Designing a nanobody against nucleoid-associated protein E4H34_05265

The target, nucleoid-associated protein E4H34_05265 from Alphaproteobacteria: MREILEQAKQMQQKAADMQRAMADVEVEGAAGGGMVRAVLSGNGVLKRVIIDPSLMKESEREILEDLVVAAHGDAKAKLERRMADEMKELAGKFGLPPGLGI

The starting nanobody, numbered sequentially along its chain: QVQLVESGGGLVQVGGSLRLSCVVSGSVSNLNFIGWYRQAPGKRREMVADIYRRDRTLYAGSVKGRFTISRDNAKKTSYLQMNNVKPEDTGVYYCRLYYGSSYWGQGTQVTVSS

Co-folded model of the target and the binder:
């Protein structure tokens, strides 16, 4: 019982440490063959949008909007995968089933 | 929950045609942002074609005029019509849906032979 409680405390501390470290992580999503890229922090904050200059005309406004949405979705998927991988690794260290993360 | 399944790949001769299908299942109400990507051996996955709202389309320069993307919202299916295929079109073709997040299929092999 005491050993299980100590493992739970250690896992909780490592999860908190990981979450703080994720603030410094960036993931990049892309759409339209790279014409729009979106960068999210590990906390999910949108940090930058990089837009190919060929999209900077009125006739391209709607496709630019769509590409921003798509690039953000790509970055979000990468972030979710990275978070799942980090939680799977942490759970494995404490003998827990995958998917017990956040 | 969201699942994408590609089909229609196979062997095709140079100059020939092939039609790929991507069926989307799960809790999805629209295919507003769906596209096709491909990956040749030893190369990075690249965009081939995207279709967006109001049937706006975007094509890679290497396939423009030869490939046509379309979708049928009632069938939750996207199609890639590949005409006048070339050896450089060989690769695994993936569909990609943007629906709150990015979802991918498992791919279908296309092999262009001379």
């Amino acid at each position: 019982m005491r050993e299980i409680l100590e493992q739970a405390k250690q896992m909780q501390q490592k999860a908190a440490d990981m979450q703080r470290a994720m603030a410094d992580v960036e993931v990049e999503g892309a759409a339209g063959g790279g014409m729009v890229r979106a960068v999210l922090s590990g906390n999910g904050v949108l940090k930058r949008v990089i837009i190919d200059p060929s999209l900077m005309k009125e006739s391209e406004r709607e496709i630019l909007e769509d590409l921003v949405v798509a690039a953000h979705g790509d970055a979000k998927a990468k972030l979710e995968r990275r978070m799942a991988d980090e939680m799977k690794e942490l759970a494995g260290k404490f003998g827990l089933p995958p998917g017990l993360g956040i | 929950q969201v699942q994408l399944v590609e089909s229609g790949g196979g062997l095709v001769q140079v100059g020939g045609s092939l039609r790929l299908s991507c069926v989307v299942s799960g809790s999805v109400s629209n295919l507003n942002f769906i596209g096709w990507y491909r990956q040749a051996p030893g190369k990075r996955r690249e965009m081939v074609a995207d279709i967006y709202r109001r049937d706006r389309t975007l094509y890679a320069g290497s396939v423009k005029g030869r490939f046509t993307i379309s979708r049928d919202n009632a069938k939750k299916t996207s199609y890639l019509q590949m005409n006048n295929v070339k050896p450089e079109d060989t690769g695994v073709y993936y569909c990609r849906l943007y629906y709150g997040s990015s979802y991918w299929g498992q791919g279908t092999q296309v092999t262009v032979s001379s």

Every structure and outcome here is a computed prediction, and none has been confirmed by experiment.

1. What does R53I/L58W do in the nanobody's CDR2 loop? R53 forms salt bridges with the target's E65 and D66, while L58 rests on its G32, M35 and I63. Prediction: the mutant ranks worse and has no reliable binding pose. Lost charge pairing or crowding by tryptophan could be responsible. The starting design remains the template, the best so far.

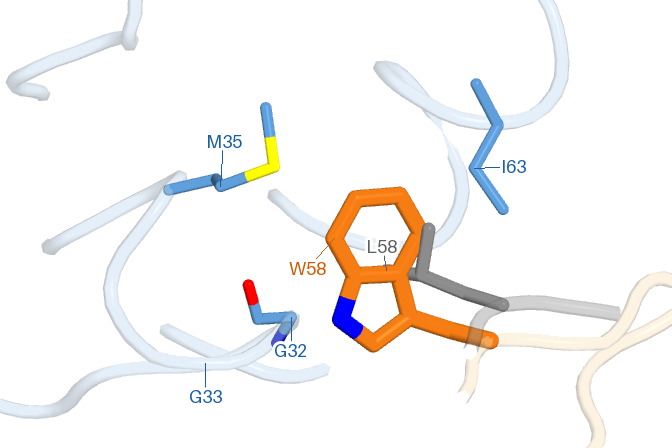
L58W near target G32, G33, M35 and I63, with the old side chain gray, the new one orange and target residues blue. The close-ups each come from a single predicted structure, whose polar contacts are dashed; the text goes by what most predictions agree on, which may be fewer bonds.

2. How does F33I/Y98I fare? F33 in CDR1 lies against the target's helical D66 and V69, and Y98 in CDR3 against its A70. Prediction: this mutant comes out far ahead and becomes the template. I33 adds target A70, and I98 spans target V69, A70 and G73. Nanobody R56 switches its salt bridge from target E62 to E60, and framework M47 leaves target G32 and G33. Compact side chains may sit closer to this helix than rings can, though neither mutation is tested alone.

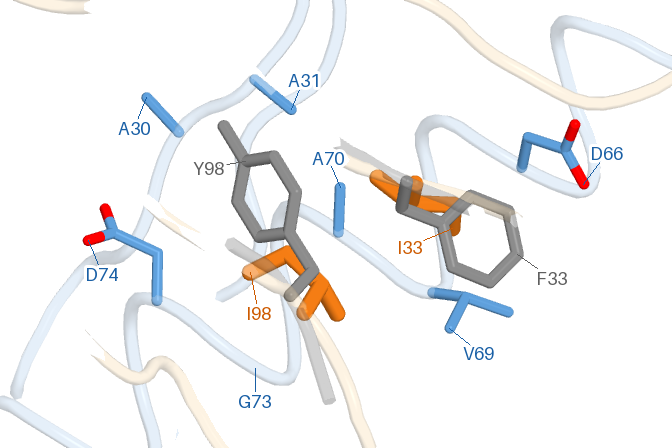
F33I and Y98I around target D66, V69, A70 and G73.

3. What about R53N/R56K in CDR2? R53 now pairs with the target's E62, E65 and D66, while R56 pairs with its E60 and touches I63. Prediction: the mutant is predicted to bind much more weakly. N53 keeps hydrogen bonds to target D66, but K56 only grazes target E62 and I63. Both positions lose their salt bridges, suggesting that this acidic patch favors arginine's charge and reach.

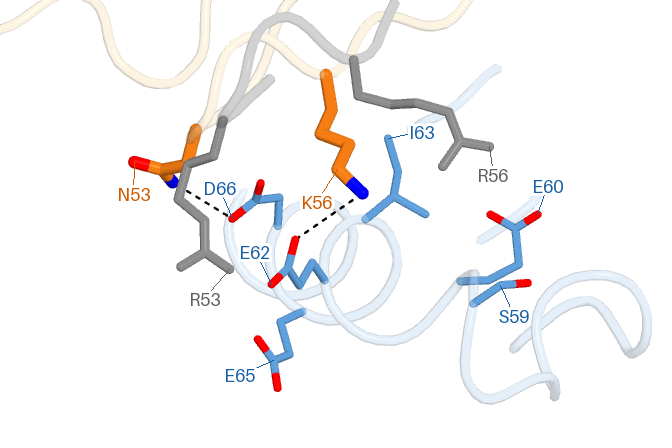
R53N and R56K beside target E60, E62, I63, E65 and D66.

4. Where does L58V/G100H land? L58 contacts the target's I63, and G100 in CDR3 brushes its H72, G73 and K76. Prediction: far behind the template, with no dependable pose. Valine may be too short to cover target I63, or histidine may crowd a spot where the loop passes close to the helix.

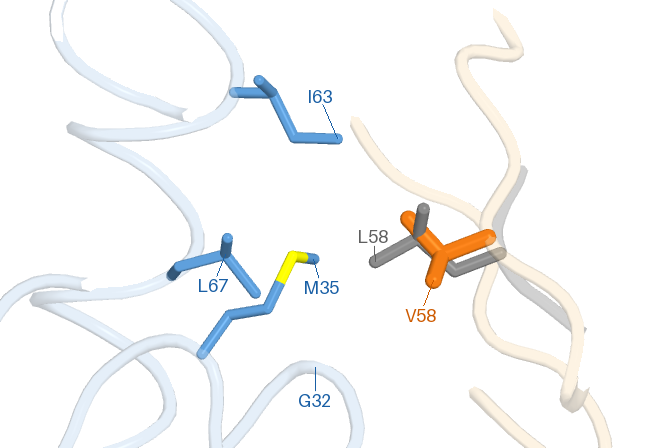
L58V among target G32, M35, I63 and L67.

5. What follows from R54G/D55G in CDR2? R54 makes a salt bridge with the target's E62, whereas D55 has no lasting target contact. Prediction: the mutant is inferior by the score. Neither glycine holds on to the target. The lost salt bridge is a plausible cause, and adjacent glycines may also loosen the loop.

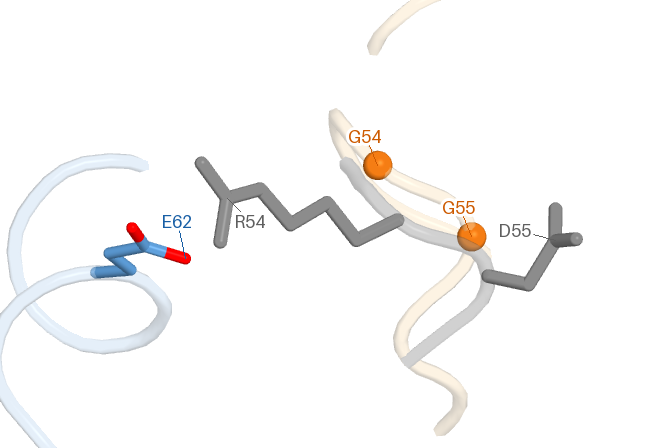
R54G and D55G near target E62.

6. And R54Y/L58G? These replace the nanobody's partners for the target's E62 and I63, respectively. Prediction: the pair ranks far worse, and the model finds no convincing complex. Tyrosine cannot supply a positive charge and glycine has no side chain to bury, so two neighboring holds probably go at once.

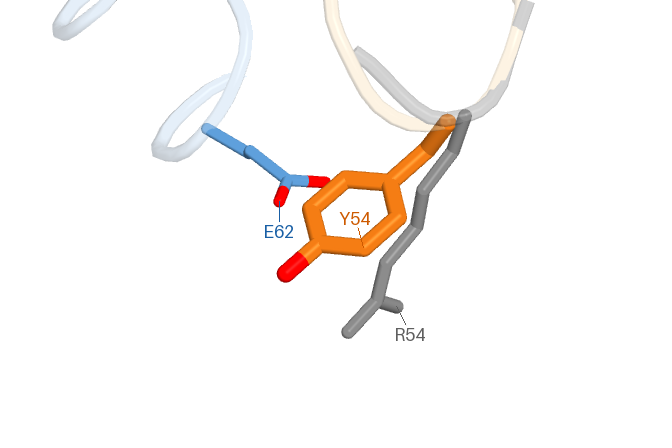
R54Y near target E62, overlaid on the template's pose.

7. How does Y52K/I98L compare? Y52 in CDR2 covers the target's I63, D66 and L67, and I98 covers its V69, A70 and G73. Prediction: binding is expected to be much weaker, and the pose is uncertain. Lysine might pair with target D66, but it would bring a charge against the hydrophobic I63 and L67. Leucine's different branching could also matter.

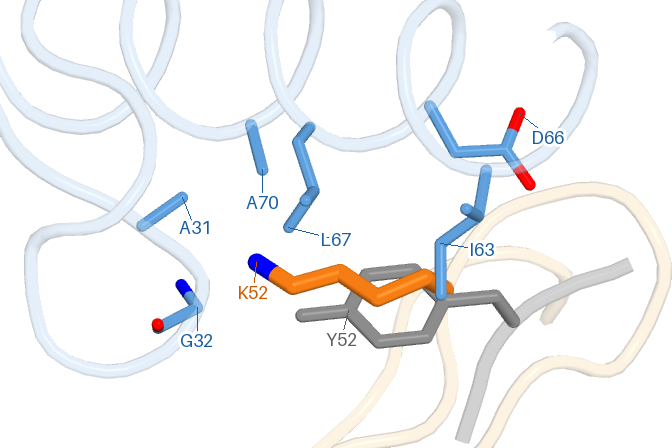
Y52K overlaid on the template's pose, near target I63, D66, L67 and A70.

8. What happens with Y52D/R53S? Y52 lies across the target's I63, D66 and L67, and R53 engages its E62, E65 and D66. Prediction: the mutant comes out far behind, without a trustworthy pose. Adding a negative charge while removing a positive one probably sets up repulsion from this acidic helix.

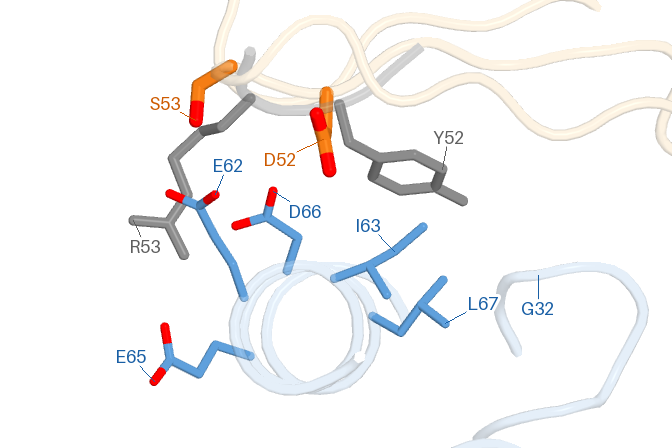
Y52D and R53S overlaid on the template's pose, near target E62, I63, E65, D66 and L67.

9. What is the effect of R54L/R96G? R54 pairs with the target's E62, while R96 in CDR3 has no consistent target contact in this template. Prediction: a far worse rank, with no settled pose. The missing salt bridge may contribute, and glycine could unsettle the base of CDR3, but the contacts alone do not explain so large a drop.

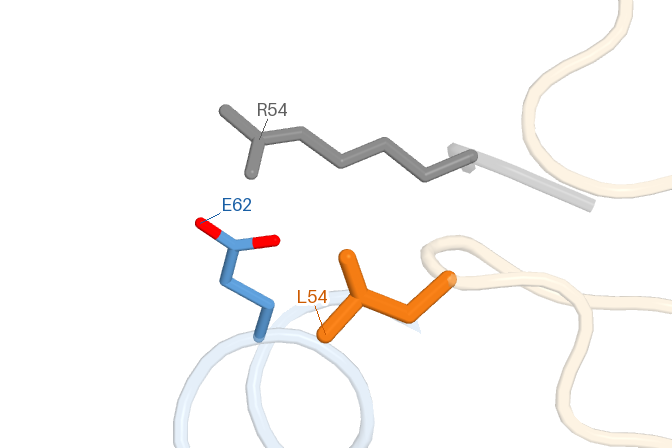
R54L beside target E62.

10. How does Y52G/I98L turn out? Y52 sits on the target's I63, D66 and L67, and I98 on its V69, A70 and G73. Prediction: it is far inferior by the score and cannot be placed with confidence. Glycine would leave the hydrophobic patch uncovered. Since I98L accompanies a position 52 mutation here and in mutant 7, its own effect is unknown.

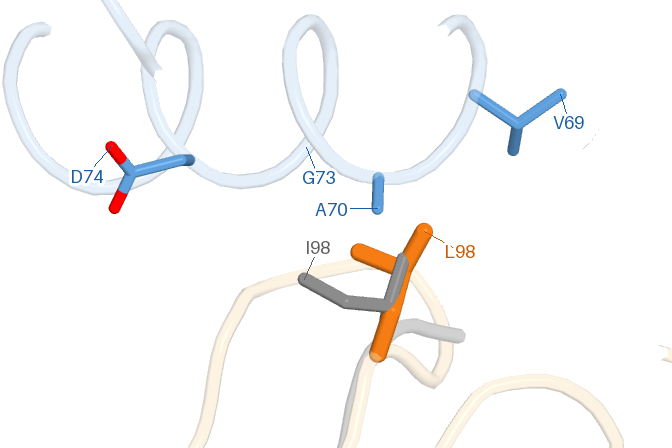
I98L beside target V69, A70, G73 and D74.

11. What comes of I33W/L58I? I33 touches the target's D66, V69 and A70, and L58 touches its I63. Prediction: the mutant ranks far worse. W33 hydrogen-bonds to target D66 but loses A70, while I58 reaches target M35, I63 and L67. Nanobody R96 gains a salt bridge with target D74, yet I98 slips off target V69 and S101 off target K76. The bulky ring may displace CDR3, so new contacts need not mean a better fit.

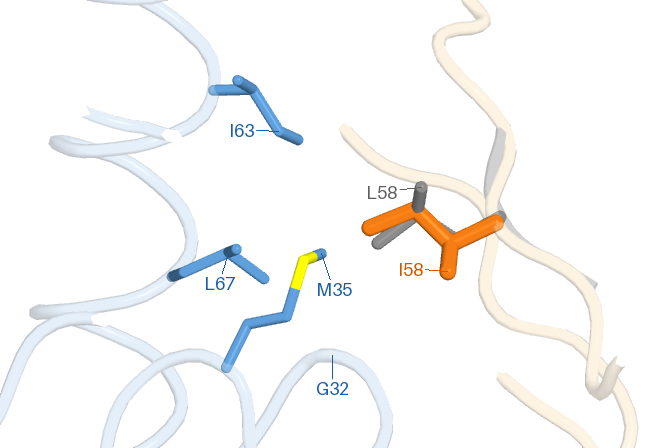
L58I among target G32, M35, I63 and L67.

12. What does I33D/Y52R bring? Between them, I33 and Y52 cover the target's I63, D66, L67, V69 and A70. Prediction: much weaker computed binding, with no credible pose. Both mutations put charges onto a largely nonpolar surface, and the aspartate may also repel target D66.

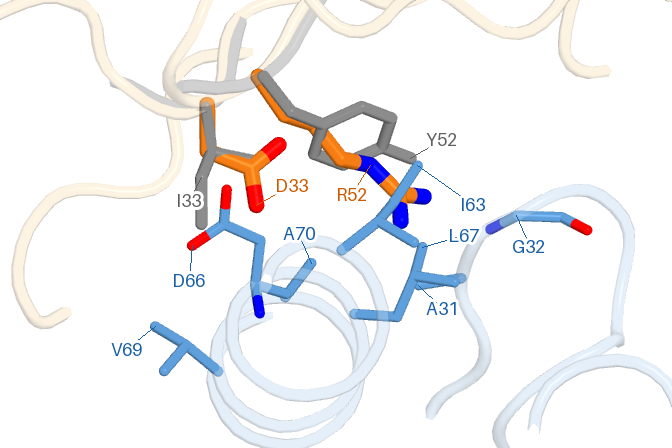
I33D and Y52R overlaid on the template's pose, near target I63, D66, L67, V69 and A70.

13. Where does Y52H/S102L rank? Y52 meets the target's I63, D66 and L67, and S102 in CDR3 makes a backbone-to-backbone hydrogen bond with its G73. Prediction: far worse than the template, with the pose unresolved. Histidine may be too polar for the patch. Leucine could in principle keep the backbone bond, but its bulk might hold the loop away.

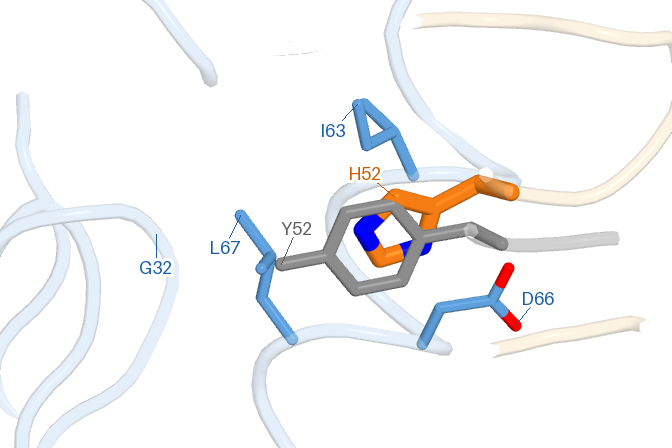
Y52H beside target G32, I63, D66 and L67.

14. What about R53S/L58D? R53 bridges to the target's E62, E65 and D66, and L58 leans on its I63. Prediction: this mutant falls far behind, and no clear binding mode emerges. Serine cannot replace the salt bridges, and aspartate is probably a poor neighbor for a hydrophobic residue flanked by acids.

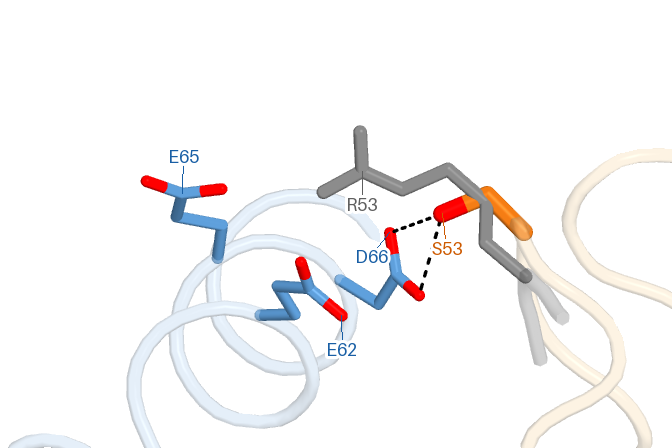
R53S facing target E62, E65 and D66.

15. How does R54S/S101G do? R54 pairs with the target's E62, while S101 in CDR3 touches its K76 and hydrogen-bonds to its E80. Prediction: the mutant is predicted to bind more weakly. S54 manages a hydrogen bond to target E62, G101 only skims target G73 and K76, and nanobody G100 gains a backbone hydrogen bond to that K76. These apparently do not make up for the lost salt bridge and hydroxyl.

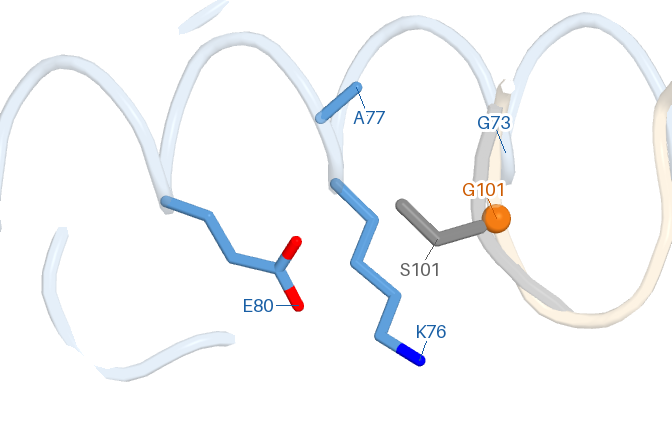
S101G near target G73, K76, A77 and E80.

16. What does I98T/S101T do to CDR3? I98 contacts the target's V69, A70 and G73, and S101 its K76 and E80. Prediction: the mutant is superior by the score and becomes the template. T98 retains target V69 and A70, while T101 keeps both of serine's contacts and adds a hydrogen bond to the backbone of target A77. Nanobody R96 now touches target D74 and bonds to the backbones of target A30 and A70, although I33 loses A70. Together, the threonines may seat the loop better along the helix.

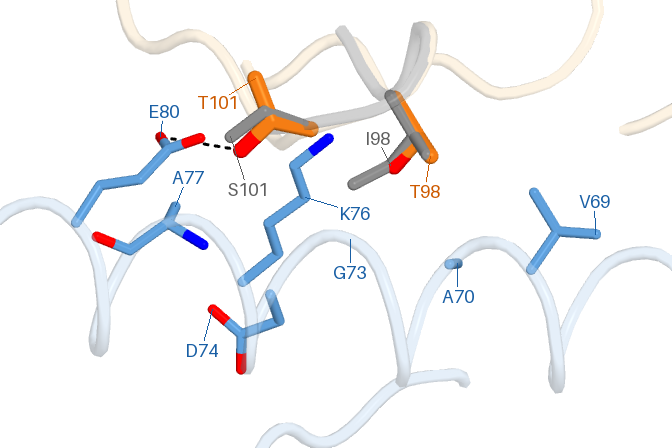
I98T and S101T along target V69, A70, G73, K76, A77 and E80.

17. How does Y52L/R96K fare? Y52 covers the target's I63, D66 and L67, while R96 touches its D74 and bonds to the backbones of its A30 and A70. Prediction: it is expected to bind more tightly and becomes the template. L52 keeps all three contacts, and K96 trades the backbone bonds for a salt bridge with target D74. Nanobody M47 regains target G32, and L58 reaches target L67. Unlike the other replacements at position 52, leucine is hydrophobic, which may preserve the fit, though the gain belongs to the pair.

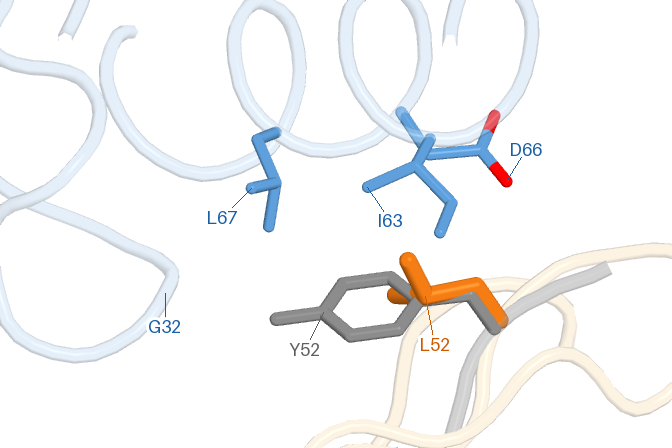
Y52L beside target G32, I63, D66 and L67.

Mutant 17 is the best design overall. It carries F33I/Y52L/R96K/Y98T/S101T, ranks far better than the start and has a confidently predicted interface.

Final sequence: QVQLVESGGGLVQVGGSLRLSCVVSGSVSNLNIIGWYRQAPGKRREMVADILRRDRTLYAGSVKGRFTISRDNAKKTSYLQMNNVKPEDTGVYYCKLTYGTSYWGQGTQVTVSS

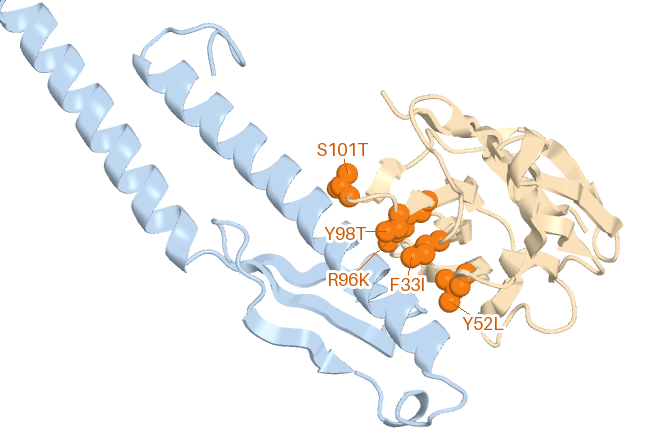
The final complex, with the target pale blue, the nanobody pale orange and side chains that differ from the start as orange spheres.

Against this target, the predictions favor a nanobody that follows the helix from E62 to E80. At the acidic end, they favor arginines at nanobody positions 53 and 54, pairing with target E62, E65 and D66. In the middle, they favor medium-sized hydrophobic side chains: nanobody L52 and L58 over target I63 and L67, and I33 against target V69. Further along, they favor nanobody T98 on target V69 and A70, K96 opposite target D74, a hydroxyl at 101 for target E80, and S102 bonding to the backbone of target G73.

They disfavor removing the CDR2 arginines, putting a charge or glycine at nanobody positions 52 or 58, and placing tryptophan or aspartate at 33. Even conservative replacements of L58 appear only in mutants that rank worse. Because every mutation comes with a partner, these preferences for single positions remain inferences.